Engineer: How does a small helical protein hold a site made mostly of loops, where greasy side chains lie among charges and exposed backbone? That is the problem posed by this surface of cobalt-factor III methyltransferase.

The target sequence is: MVVVPGISAANAAASTLGAPLMHDYCVISLSDLMTDWEMIKKRLRCAGEGDFIVTLYNPKSKGRPDNIVEAQKILLEYKAPETPVGIVRNAKRANESYVITTLEKMCDEEIDMFSMVVIGNSKTYITEDHLKMITPRGYQL

The starting minibinder is: SLDDTMEELDYELRKAEKYGNPTLELIEQFRRLAEEARRQGDEMIAEMAMEYFYLVLYLYRKENQ

The predicted pose of the binder on its target:
Amino acid sequence: MVVVPGISAANAAASTLGAPLMHDYCVISLSDLMTDWEMIKKRLRCAGEGDFIVTLYNPKSKGRPDNIVEAQKILLEYKAPETPVGIVRNAKRANESYVITTLEKMCDEEIDMFSMVVIGNSKTYITEDHLKMITPRGYQL
Amino acid sequence: SLDDTMEELDYELRKAEKYGNPTLELIEQFRRLAEEARRQGDEMIAEMAMEYFYLVLYLYRKENQ
Repeated sequence: MVVVPGISAANAAASTLGAPLMHDYCVISLSDLMTDWEMIKKRLRCAGEGDFIVTLYNPKSKGRPDNIVEAQKILLEYKAPETPVGIVRNAKRANESYVITTLEKMCDEEIDMFSMVVIGNSKTYITEDHLKMITPRGYQL
Repeated sequence: SLDDTMEELDYELRKAEKYGNPTLELIEQFRRLAEEARRQGDEMIAEMAMEYFYLVLYLYRKENQ
């Protein structure tokens, strides 16, 4: 049996962050092991242009420290710098933790290969207590 | 730890892909990591290690055609 870990991890991270995936979203791996980096960048541009919620799987490792920074730069061409971003480390593991930040500041946070990064769309907001990230279905905002 | 081993083997896999020299030893290392992770109940590491096991296997077959 083959499990698709990026999708499973995205759902786990969403549960921790609140309700960030309640609209059209994509799951993009930043690992360029078997996927050409130019193709990954094209996917990021398409997701930005389409105002998708973007979940980044395997966003950073010691061998790939810079892909997350390049992803940030690409998405900033399409998304507001203050776009909410949730980072969940070790989802569904004993040492799970999370932080909510913004697109422009997300690379200041601790991110590793066991992290899932959830980047909102234009309607995503952070709750008043600053603890949860919500993306509505796009009706009457 | 499982996290440290996964990170080290990810780095080794990146080198094997870059220089075109995947090895049977690297394949076995990912298999062992997946088995140990399953024994410990660590589904995240088990799933990642199995994914990379298949990737190294693919690279190995490609370089040895």

Analyst: All structures and outcomes here are computed rather than measured. The binder faces the target with helices 1 and 3 and one loop residue. Each candidate makes one edit to the template, the best design so far.

Engineer: Would M6D, in helix 1, make the binder better?

Analyst: Probably not; predicted binding is far worse. Binder Met6 rests against target Met113 and Phe114, while the Asp6 candidate cannot be placed reliably. A short, charged side chain is probably costly to bury against that nonpolar pair.

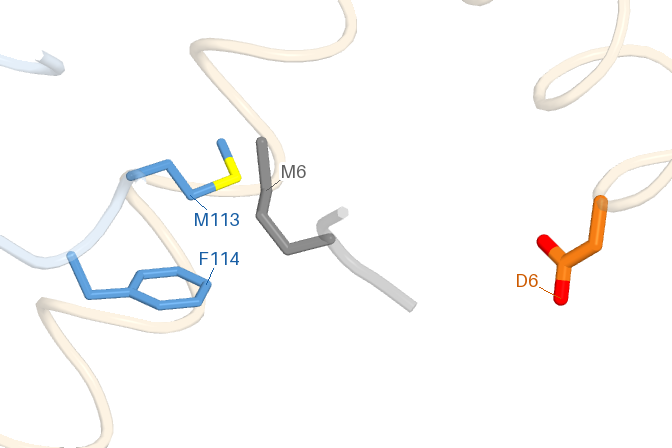
M6D laid onto the earlier design's pose near target Met113 and Phe114, with the old side chain gray, the new one orange and target residues blue. These views use one predicted model apiece and draw its polar contacts as dashes; the text follows the consensus of the predictions, so the two can differ.

Engineer: Suppose I say D3F, also in helix 1, would impair recognition of the target. True?

Analyst: True, recognition is predicted to suffer. Binder Asp3 forms a salt bridge with target Arg93 and touches target Phe114. Phenylalanine cannot supply that charge, which may explain the decline, though this candidate's pose is too uncertain to read.

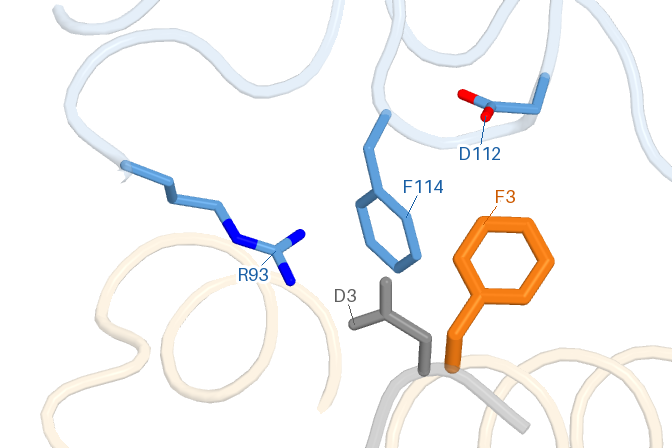
D3F with target Arg93, Asp112 and Phe114.

Engineer: Would I45T, in helix 3, help or hurt the interaction?

Analyst: Hurt, and badly, by prediction. Binder Ile45 lies against target Arg93 and Phe114. Threonine is similarly branched but smaller and more polar, so it may cover them poorly. No dependable pose emerges to check that.

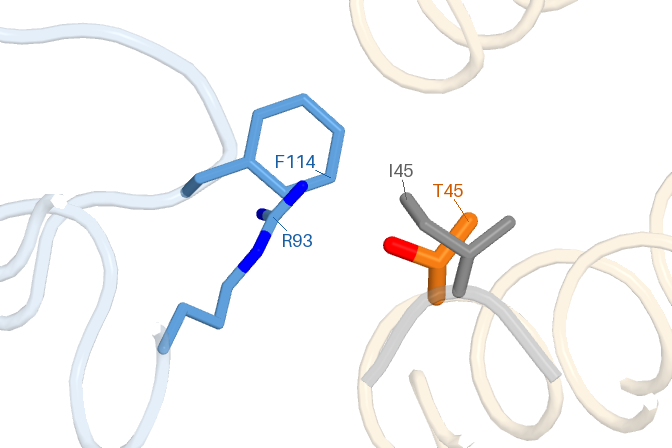
I45T with target Arg93 and Phe114.

Engineer: I'm worried L55I, further along helix 3, might wreck binding. Should I be?

Analyst: No, it is predicted to enhance it. Binder Leu55 touches target Met34, whereas isoleucine reaches both Leu33 and Met34 on the target. Branching nearer the backbone seems to suit this patch, even though binder Tyr52 loses its hydrogen bond to target Asn58. L55I enters the template.

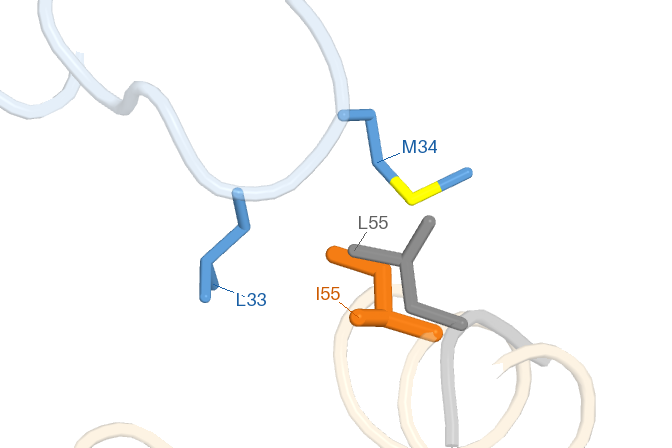
L55I with target Leu33 and Met34.

Engineer: Would E7F, in helix 1, make the binder better?

Analyst: Probably not; it looks worse in the model. Binder Glu7 sits near the like charge of target Asp112 and against target Met113 and Phe114. Phenylalanine removes the charge and keeps that packing, but binder Asp10 loses its hydrogen bond to target Ser61. That loss may outweigh any relief from repulsion.

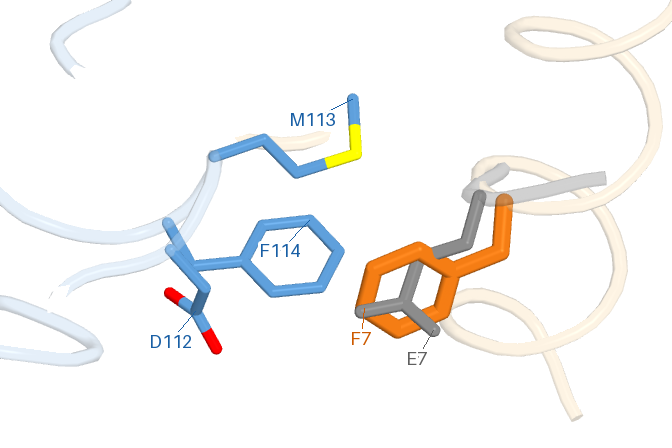
E7F with target Asp112, Met113 and Phe114.

Engineer: D3L would impair recognition. True?

Analyst: True, and the predicted drop is large. Leucine keeps binder Asp3's contact with target Phe114 but gives up the salt bridge to target Arg93. Other contacts shift, including a new hydrogen bond from binder Glu7 to the backbone of target Lys62, but apparently nothing replaces the charge pair.

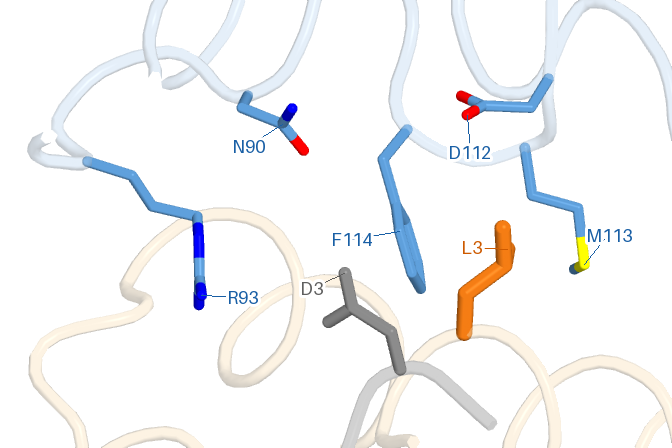
D3L with target Arg93, Phe114 and nearby residues.

Engineer: Would M44W, in helix 3, help or hurt?

Analyst: It is expected to hurt. Binder Met44 nestles against target Asn90, Arg93 and Phe114. Tryptophan keeps the last two and trades the first for target Ala9 and Ala91. The rigid ring reaches more residues, but perhaps fits less comfortably than a flexible methionine.

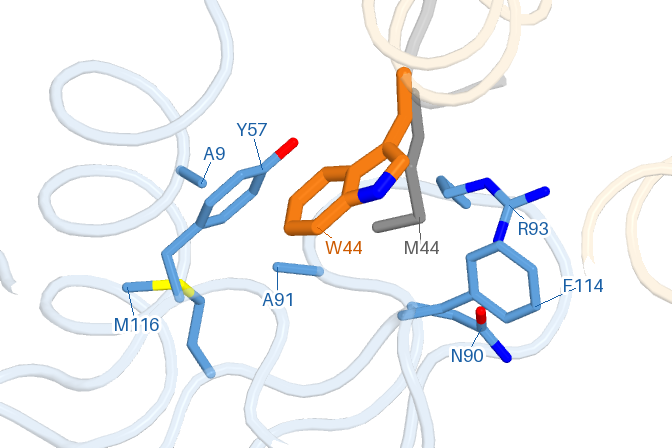
M44W with target residues including Ala9, Asn90, Ala91, Arg93 and Phe114.

Engineer: Should I worry that D3E might wreck binding?

Analyst: Yes, binding is predicted to worsen. Like binder Asp3, glutamate pairs with target Arg93 and touches target Phe114, and some packing even appears elsewhere. The contacts don't explain the decline, but they suggest charge alone is not enough and the shorter length matters too.

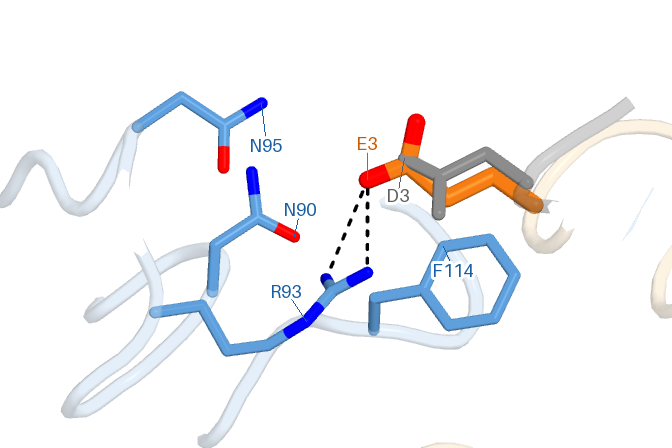
D3E with target Asn90, Arg93, Asn95 and Phe114.

Engineer: Would Y52S, in helix 3, make the binder better?

Analyst: Probably not; predicted binding looks about unchanged. In this template, binder Tyr52 only grazes target Asn58 and Met113, and serine makes no lasting contact. The ring seems to contribute little, though removing it brings no advantage, so it stays.

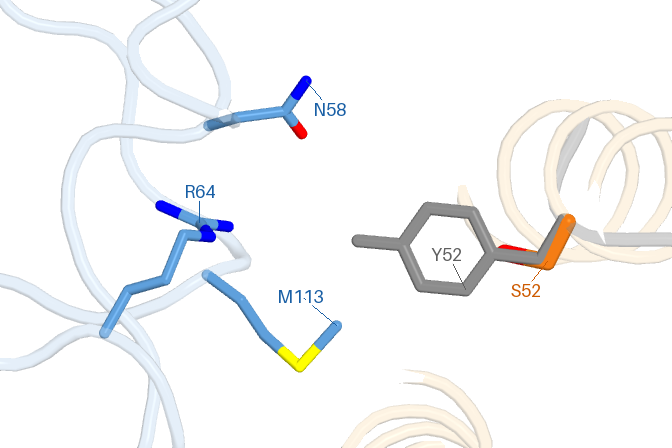
Y52S with target Asn58, Arg64 and Met113.

Engineer: E17F, in helix 1, would impair recognition. True?

Analyst: Not true; modelled recognition stays about steady. Binder Glu17 and its replacement both lean on target Leu33. Binder Arg14 gains a hydrogen bond to the backbone of target Gly63, while binder Ile55 loses touch with target Leu33. Those shifts may cancel, and the template is unchanged.

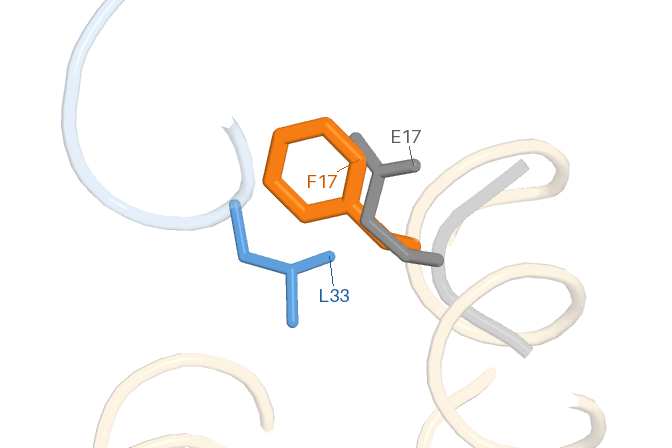
E17F with target Leu33.

Engineer: Would E47F, in helix 3, help or hurt?

Analyst: Hurt, the prediction says. Binder Glu47 only brushes target Ser8, whereas phenylalanine settles against Pro5 in a target helix. That added contact doesn't account for the result. Possibly this edge of the interface is too exposed to water to favor a ring over a charge.

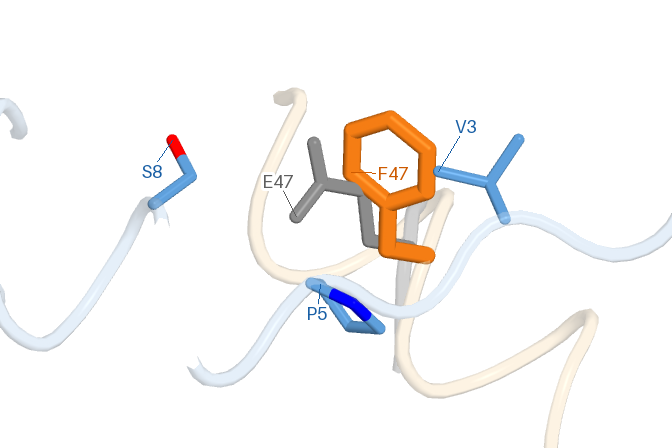
E47F with target Val3, Pro5 and Ser8.

Engineer: I'm worried E17K might wreck binding. Should I be?

Analyst: No, binding is expected to improve. Lysine keeps binder Glu17's contact with target Leu33 and adds hydrogen bonds to the backbone of target Asp32 and Leu33. Its amino group can donate to carbonyl oxygens, which neither a glutamate nor a phenylalanine side chain can, and that plausibly explains the gain. Binder Glu7 also picks up a hydrogen bond to the backbone of target Lys62. The template now carries L55I and E17K.

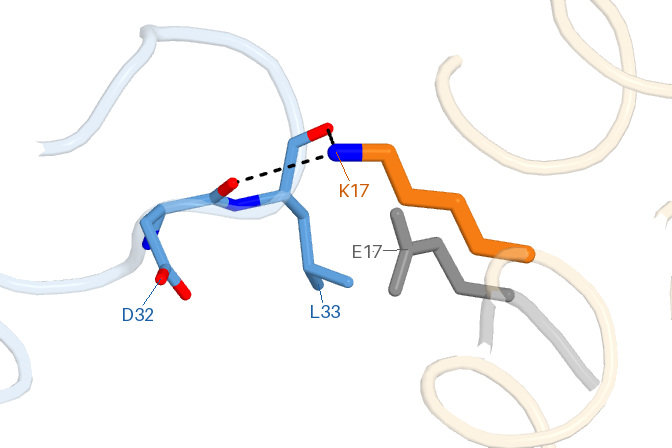
E17K with target Asp32 and Leu33.

Engineer: Would D42N, in the loop before helix 3, make the binder better?

Analyst: Probably not; the computed outcome is worse. Binder Asp42 makes a salt bridge with target Arg93, which the similarly sized but neutral asparagine merely touches. Binder Met44 and Ile45 also lose contact with that arginine, so the charge may hold it in place for its neighbors.

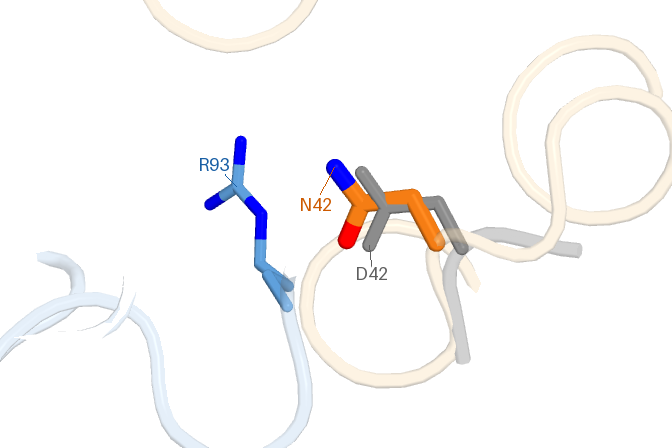
D42N with target Arg93.

Engineer: E7D would impair recognition. True?

Analyst: True, according to the prediction. Aspartate preserves binder Glu7's hydrogen bond to the backbone of target Lys62 but no longer reaches target Phe114. Binder Met48 also parts from target Tyr57, and binder Ile55 from target Leu33. Glutamate's extra carbon may help seat the binder.

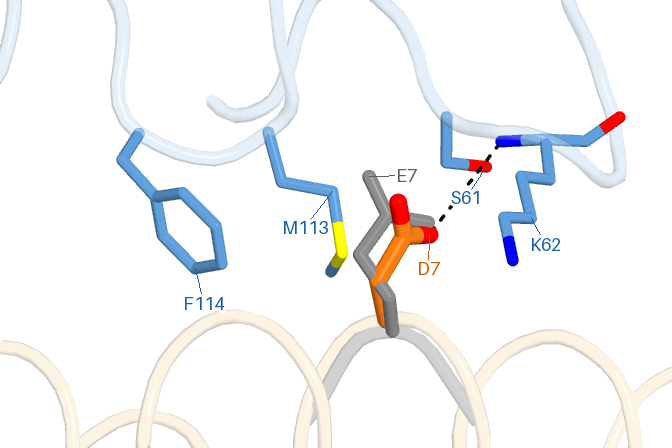
E7D with target Ser61, Lys62, Met113 and Phe114.

Engineer: Would E7L help or hurt?

Analyst: It is predicted to hurt. Leucine covers target Met113 and Phe114 as binder Glu7 does, but drops the bond to target Lys62. As with E7F, the hydrogen bond between binder Asp10 and target Ser61 disappears. Together, the three replacements suggest this position needs both reach and a polar tip.

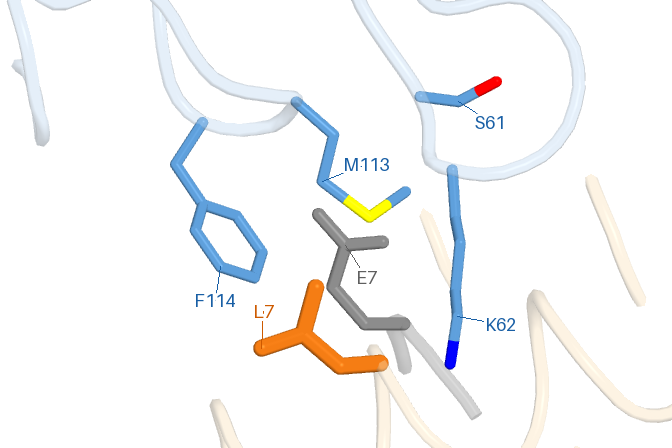
E7L with target Ser61, Lys62, Met113 and Phe114.

Engineer: Should I be worried about M6F spoiling binding?

Analyst: Yes, modelled binding weakens. Phenylalanine meets target Met113 and Phe114, just as binder Met6 does. However, binder Glu7 and Asp10 lose their hydrogen bonds to the target, and binder Tyr11 leaves target Gly63. The stiff ring may nudge helix 1 out of position, so shape seems to matter as well as greasiness.

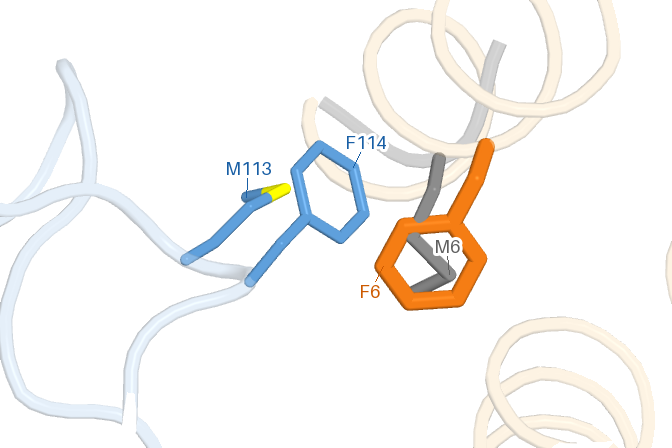
M6F with target Met113 and Phe114.

Engineer: Would R14Y, in helix 1, make the binder better?

Analyst: Probably, yes; predicted binding improves. Binder Arg14 forms a salt bridge with target Asp32 and touches target Gly63, but also lies against the like charge of target Arg64. Tyrosine keeps only the glycine contact, and binder Asp10 gains a salt bridge with target Arg64. Removing the competing positive charge may allow that pairing, and the exchange seems worth losing the old bridge and binder Glu7's hydrogen bond. R14Y joins the template.

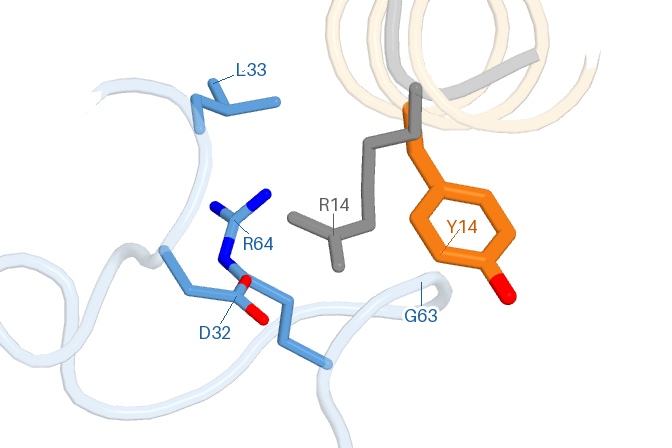
R14Y with target Asp32, Leu33, Gly63 and Arg64.

Engineer: Which design ranks highest overall?

Analyst: The one combining R14Y, E17K and L55I. It is predicted to bind far better than the start, and its interface is modelled with confidence.

Its sequence is: SLDDTMEELDYELYKAKKYGNPTLELIEQFRRLAEEARRQGDEMIAEMAMEYFYIVLYLYRKENQ

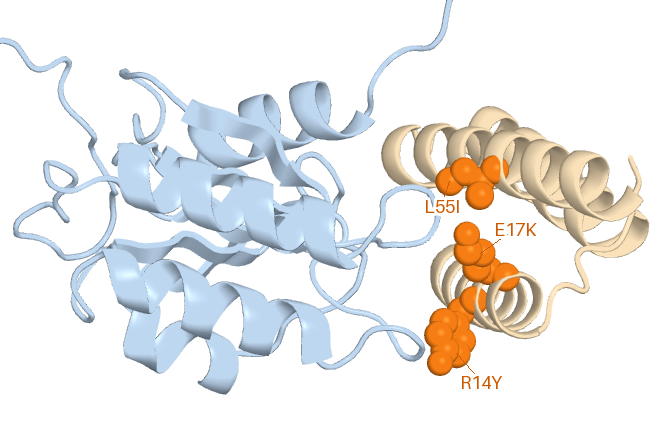
The whole final complex, with the target pale blue, the binder pale orange and the side chains from R14Y, E17K and L55I as orange spheres.

Engineer: So what does this target want from a binder?

Analyst: The predictions favor a nonpolar cluster around target Met113 and Phe114, supplied by binder Met6, Met44 and Ile45. Binder Met48 lies there too, though no edit tests it. Beside that cluster, they favor two aspartates, at binder positions 3 and 42, paired with target Arg93.

Along helix 1, the preferred binder has glutamate at 7, Asp10 bonded to target Ser61 and Arg64, an uncharged tyrosine at 14, and lysine at 17 donating to the backbone of target Leu33. In helix 3, isoleucine at 55 is preferred over leucine beside target Met34, while binder position 52 tolerates a much smaller side chain.

The predictions argue against small polar residues at binder positions 6 and 45, bulky rings at 6, 7, 44 and 47, removing the charge at 3, 7 or 42, and changing the acid's length at 3 or 7. They favor side chains matched to the site in length, shape and charge over those that simply touch more of it.